Substitutions in a minibinder against a DUF2141 domain protein

A proline in a Phe-Gly-Pro-Pro loop was the hub of the binding site on this target, a DUF2141 domain-containing protein from Flavobacteriia. All structures here were modeled, and every effect on binding is a prediction rather than a measurement.

Target sequence: MRTLAIIFALFITGFTSNAQETAKDTTGTISVEILNVTSDNGKMVYGIYTQESFMKKPVFSKNAKIENGKSVVTFTDVPKGEYAVICFHDKNDNDKMDFETNGMPQEDYGVSNNKLNPFGPPVWNDGKFTFDGHEKVITIRL

Starting binder, 74 residues: SEELLREQRRRVREFFREFFKENERRIRELSPEERRRMAEEYRELIEKIEESNDLKEIIRLQWAQHMKFIEMLQ

This is the structural model for those sequences.
Amino acid sequence: MRTLAIIFALFITGFTSNAQETAKDTTGTISVEILNVTSDNGKMVYGIYTQESFMKKPVFSKNAKIENGKSVVTFTDVPKGEYAVICFHDKNDNDKMDFETNGMPQEDYGVSNNKLNPFGPPVWNDGKFTFDGHEKVITIRL
Amino acid sequence: SEELLREQRRRVREFFREFFKENERRIRELSPEERRRMAEEYRELIEKIEESNDLKEIIRLQWAQHMKFIEMLQ
């Protein structure tokens, strides 16, 4: 994350362009948009997960503001692979999904493919998608 | 109804079967004591959902146990 940004920033200083030997053909952009946030309070927290990291620590994470009930985030330099996106509305701005004492989530959340499990926690197989390393736009509903 | 409860108990078992399969590699990295604790907690969950007559309670028990396992595997 920070390490990758530092490396590429230092490498690009002599720019008439594409002097870097990057693996750009093997990484790409995932954009996530939410069009139905119930209020502009707080922020949206977005996580990109692999199967192994699902529901744990995301492999990529970003926060984004909410404007007029909408939020958009862009992840660059994402390797091709299999991923799922989980996002939640962090209404009290504490950077984590709050849970009730009985273990149920307190905050609105969404998952890629828009297949929320009404009978329990999110499931990897419902949220997973294959990313080919180019460009993908994902719309998630809360 | 008893049918809805029986179906939810089946969903819980299926959910954790898939969870253990998806996390098999990380679970193998746990100590034997940690794996034993995980097995014991799962057995206790199954006992609790078999005794419960409240669909919402079964779903809450599933959520709570899932989050505990997630925490163990981080």

That proline, the target's Pro121, met Phe15 from the binder's first helix and Gln62, Trp63 and His66 from its third. The site was mostly loops, with nonpolar residues such as Phe99, Met104 and Phe119 and the charged Glu52 and Lys56. Each mutant was made from the best design so far and compared with it.

The binder was altered by Arg60 to Val and Ile70 to Ala, and its predicted grip was greatly loosened. In the third helix, Arg60 had lain against the target's Asn102 and Met104, and Ile70 against its Met55 and Lys56. The mutant could not be placed reliably. Shorter side chains may have failed to reach these loops, though neither substitution could be blamed alone.

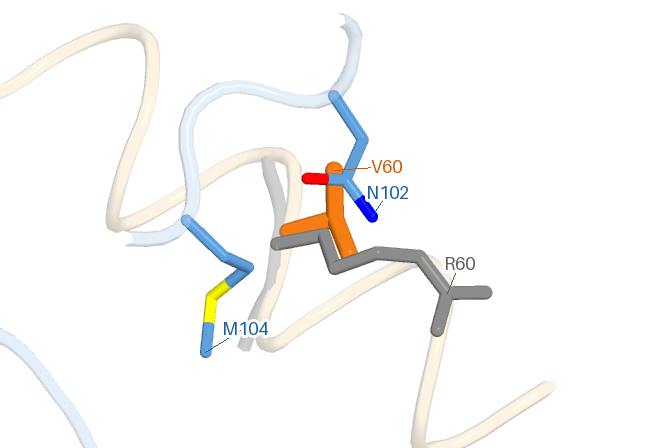
Arg60 to Val, overlaid on the earlier pose near Asn102 and Met104, with the old side chain gray, the new one orange and target residues blue. In every panel, a dashed line is a polar contact in that particular model; a bond that most other predictions lack is treated as absent in the text.

When we introduced Glu22 to Met and Trp63 to Ile, we saw looser predicted binding. Trp63 had spread across the target's Phe99, Met104, Pro105, Tyr109, Gly120, Pro121 and Pro122. The binder shifted to a different pose, where isoleucine kept only Tyr109 and the two adjacent prolines. Position 22, in the first helix, went from grazing the target's Gln51, Trp124 and Asn125 to resting on its Lys56 and Lys57. Losing the broad indole ring was a plausible cause, but the pair left that open.

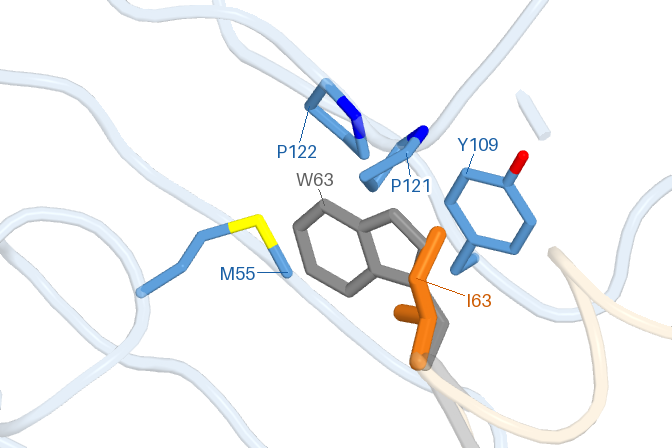
Trp63 to Ile near the target's Met55, Tyr109, Pro121 and Pro122, with the old binder overlaid on the new pose.

With Gln8 to Arg and Gln74 to His, predicted binding came out far weaker. Gln8, early in the first helix, had hydrogen-bonded to the backbone of the target's Phe119, while the terminal Gln74 lay against its Lys56. No dependable pose emerged. The longer arginine may have spoiled the hydrogen bond, but histidine could also have contributed.

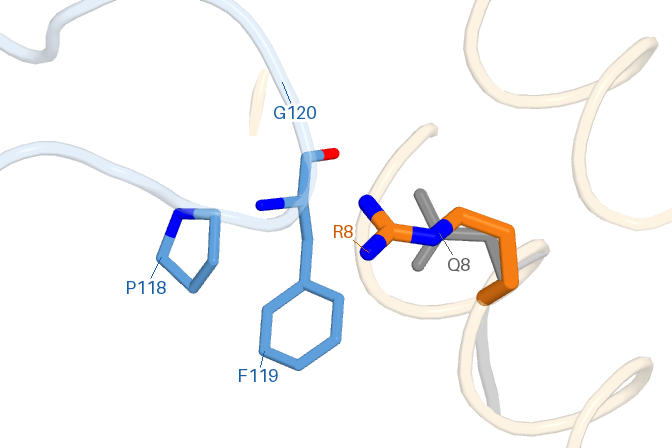
Gln8 to Arg, overlaid on the earlier pose near the target's Pro118, Phe119 and Gly120.

The modeling suggested that Asn23 to Glu greatly loosened binding. This first-helix asparagine had hydrogen-bonded to the target's Lys56, and the mutant's placement was uncertain. Glutamate can pair with lysine, but here it may have been too long, or repelled by the target's nearby Glu52.

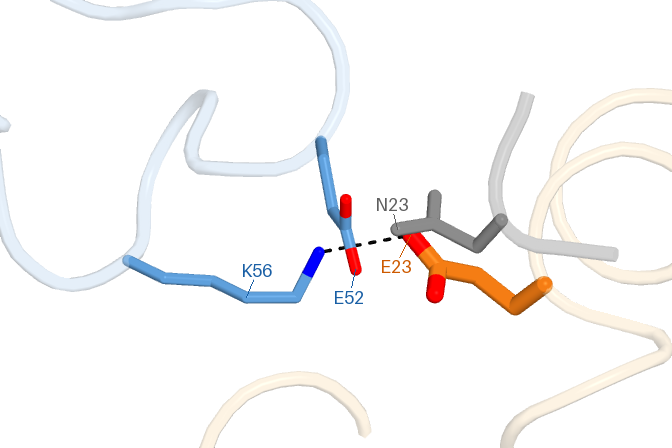
Asn23 to Glu near the target's Glu52 and Lys56.

Changing Ile70 to Thr left the binder's predicted grip about as it was. Threonine, also branched but smaller and more polar, stayed against the target's Lys56 and gave up Met55, so that contact seemed dispensable. The starting design remained the best design so far.

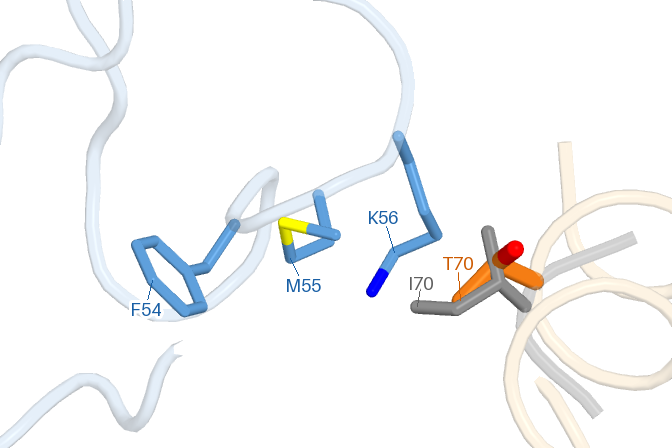
Ile70 to Thr near the target's Phe54, Met55 and Lys56.

Introducing Gln62 to Tyr gave much looser predicted binding. Glutamine had touched only the target's Pro121, and tyrosine added Phe119 and Gly120. However, the binder's Phe15 lost its hold on the target's Pro121 and Val123. The new ring probably crowded out a more useful one.

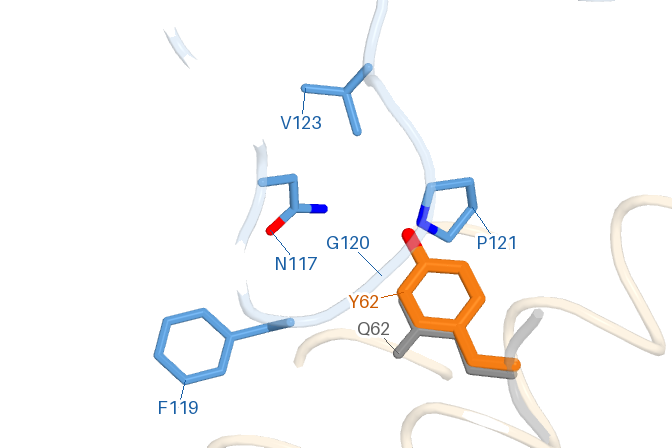
Gln62 to Tyr near the target's Asn117, Phe119, Gly120, Pro121 and Val123.

With Arg25 to Asn, computed binding was far weaker than for the best design so far. Arg25, in the first helix, had formed a salt bridge with the target's Glu52, and the mutant found no trustworthy pose. Asparagine presumably lacked both the reach and the charge for that pairing.

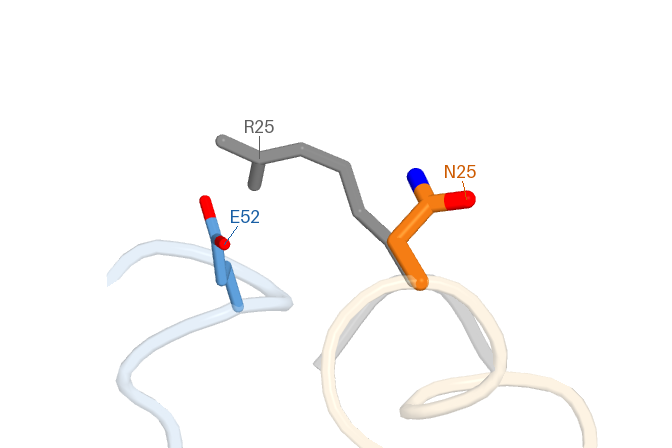
Arg25 to Asn, overlaid on the earlier pose near the target's Glu52.

The modeled complex suggested that Arg25 to Lys loosened binding. Lysine kept the positive charge, yet made no lasting contact with the target's Glu52 or any other residue. The bridge apparently depended on arginine's extra length or its guanidinium group, which can offer a carboxylate two hydrogen bonds.

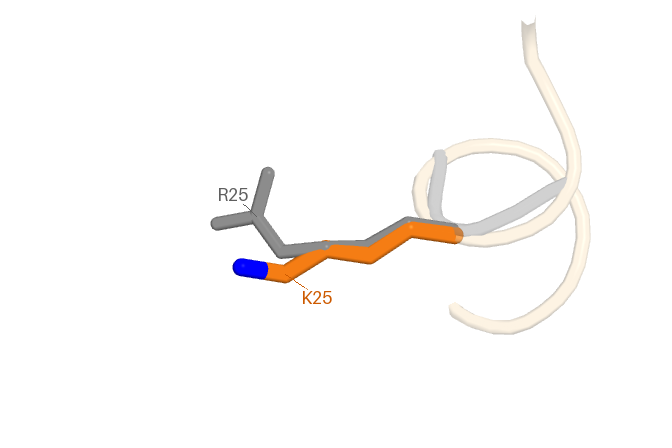
Arg25 to Lys, with the old binder overlaid on the new pose and no target residue close enough to draw.

The binder was altered by Trp63 to Phe, which sharply loosened its predicted grip. No reliable pose remained to replace tryptophan's contacts, from the target's Phe99 and Met104 across to its proline loop. Aromatic character was evidently not enough: like isoleucine, phenylalanine was probably too small to span this hydrophobic surface.

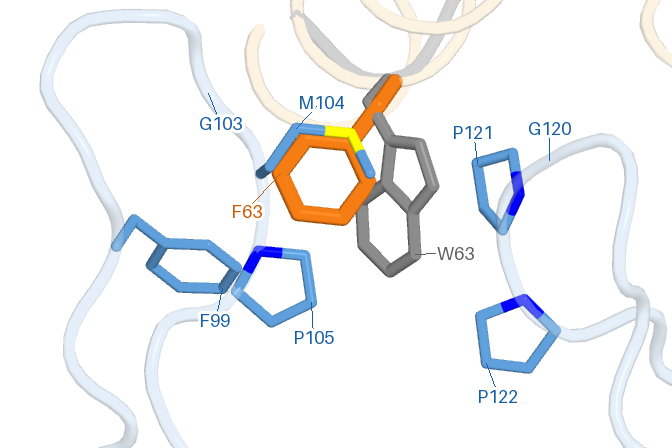
Trp63 to Phe, overlaid on the earlier pose among the target's Phe99, Gly103, Met104, Pro105, Gly120, Pro121 and Pro122.

When we introduced Gln62 to Phe, predicted binding was much looser. Like tyrosine, the ring reached beyond the target's Pro121 to Phe119 and Gly120, and the binder's Phe15 again lost Pro121. This pointed to ring bulk, rather than tyrosine's hydroxyl, as the trouble.

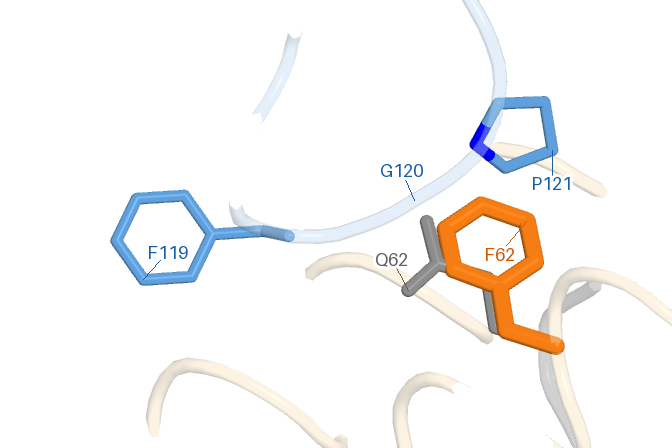
Gln62 to Phe near the target's Phe119, Gly120 and Pro121.

With Glu18 to Ala and Ile70 to Arg, modeled binding came out far weaker. Position 18, in the first helix, had no persistent target contact before or after. The pose changed, and Arg70 held neither of isoleucine's partners, the target's Met55 and Lys56. Repulsion from that lysine was a possibility, although an indirect effect of Ala18 was not excluded.

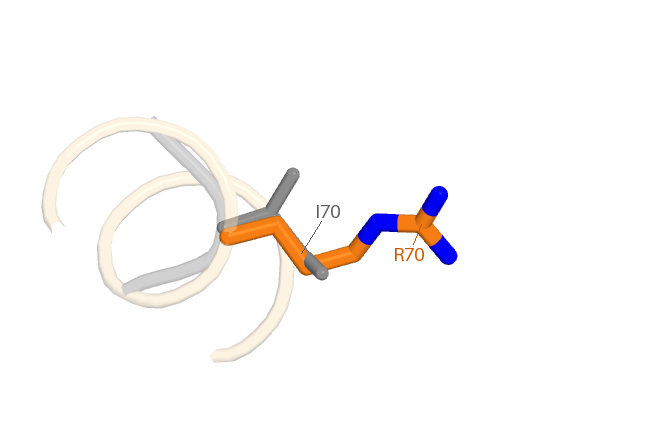
Ile70 to Arg, with the old binder overlaid on the new pose and no target residue close enough to draw.

The modeled complex suggested that Leu5 to Val with Ala64 to Lys tightened binding. Position 5, in the first helix, stayed clear of the target. In the third helix, Lys64 just brushed the target's Asn102 and Gly103, where alanine had made no steady contact. So light a touch hardly explained the gain, and neither substitution could be credited alone. Both were carried forward in the new best design so far.

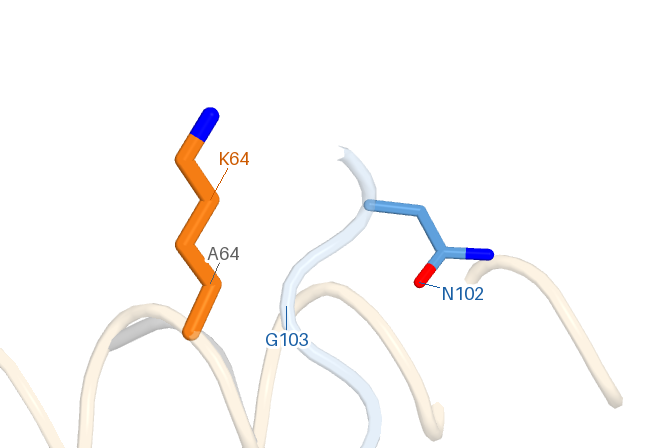
Ala64 to Lys near the target's Asn102 and Gly103.

This design was altered by Arg25 to Lys, and its predicted grip was greatly loosened. The salt bridge to the target's Glu52 again vanished with nothing in its place, reinforcing the inference that charge alone was insufficient.

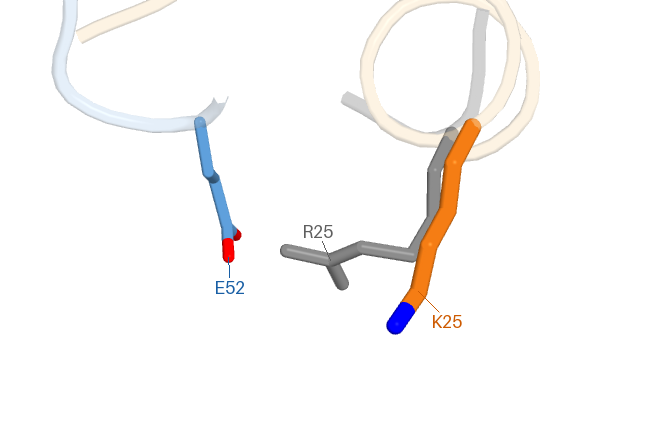
Arg25 to Lys near the target's Glu52.

Introducing Arg60 to Val and Leu73 to Lys gave far looser predicted binding. Arg60 had rested on the target's Asn102 and Met104, and Leu73, late in the third helix, on its Lys56. The mutant could not be positioned with confidence. Both mutants containing Val60 had now fared badly, casting suspicion on it, but Lys73 also put a like charge by the target's lysine.

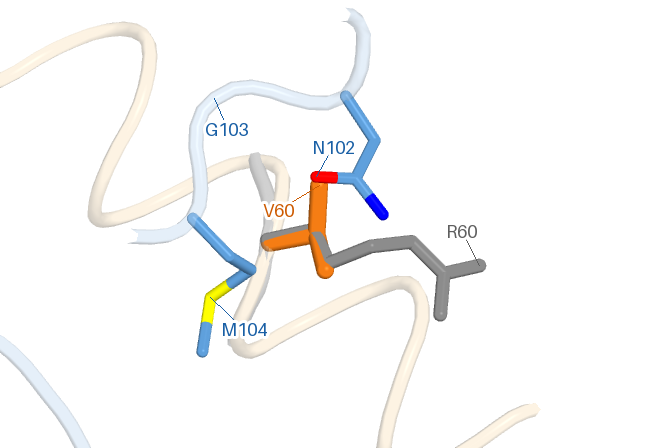
Arg60 to Val, overlaid on the earlier pose near the target's Asn102, Gly103 and Met104.

With Arg43 to Glu, predicted binding came out about equal to that of the best design so far. Neither side chain at this second-helix position engaged the target, which likely explained why reversing the charge mattered little. The substitution was not kept.

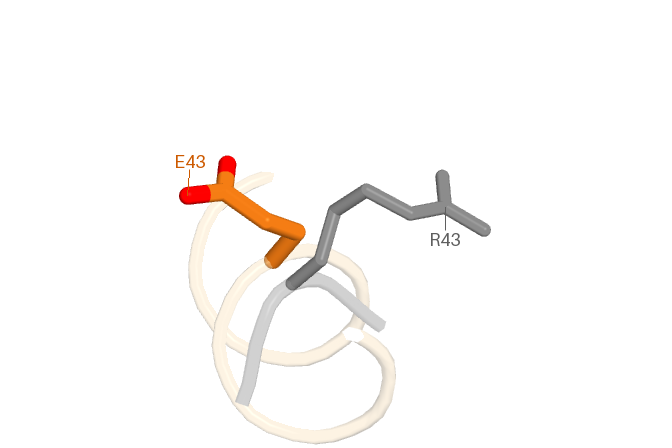
Arg43 to Glu, with no target residue close enough to draw.

The modeled complex suggested that Glu22 to Met tightened binding. Glutamate had only skimmed the target's Gln51, Trp124 and Asn125, whereas methionine settled against its Phe54 and Trp124. A flexible, nonpolar side chain probably suited those rings better than a carboxylate, outweighing the lost contact between the binder's Leu73 and the target's Lys56. The substitution was kept, and its success alone implicated Ile63 in the earlier paired mutant.

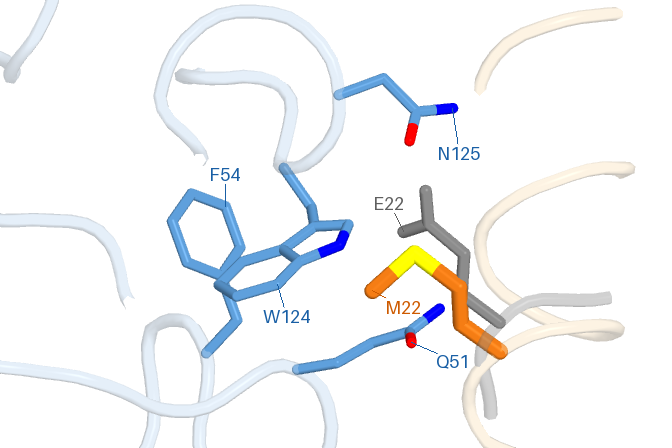
Glu22 to Met near the target's Gln51, Phe54, Trp124 and Asn125.

The best design overall combined Leu5 to Val, Glu22 to Met and Ala64 to Lys. It had a confidently modeled interface and was predicted to bind far better than the start.

Final binder: SEELVREQRRRVREFFREFFKMNERRIRELSPEERRRMAEEYRELIEKIEESNDLKEIIRLQWKQHMKFIEMLQ

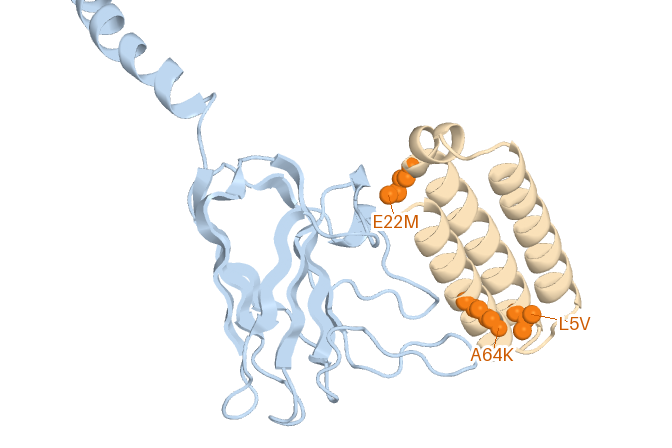
The whole final complex, with the target pale blue, the binder pale orange and side chains that differ from the start as orange spheres.

The predictions favored a binder that covered the target's hydrophobic loops with tryptophan at 63, laid methionine at 22 on its Phe54 and Trp124, and reached its Glu52 with arginine at 25. They also favored neutral amides at 23, for the target's Lys56, and at 62, apparently leaving the binder's Phe15 room on Pro121. Position 70 accepted isoleucine or threonine. Support for the binder's Gln8, Arg60, Val5 and Lys64 came only from paired substitutions. The predictions argued against smaller side chains at 63, aromatic rings at 62, lysine or asparagine at 25, glutamate at 23 and, less certainly, positive charges facing the target's Lys56.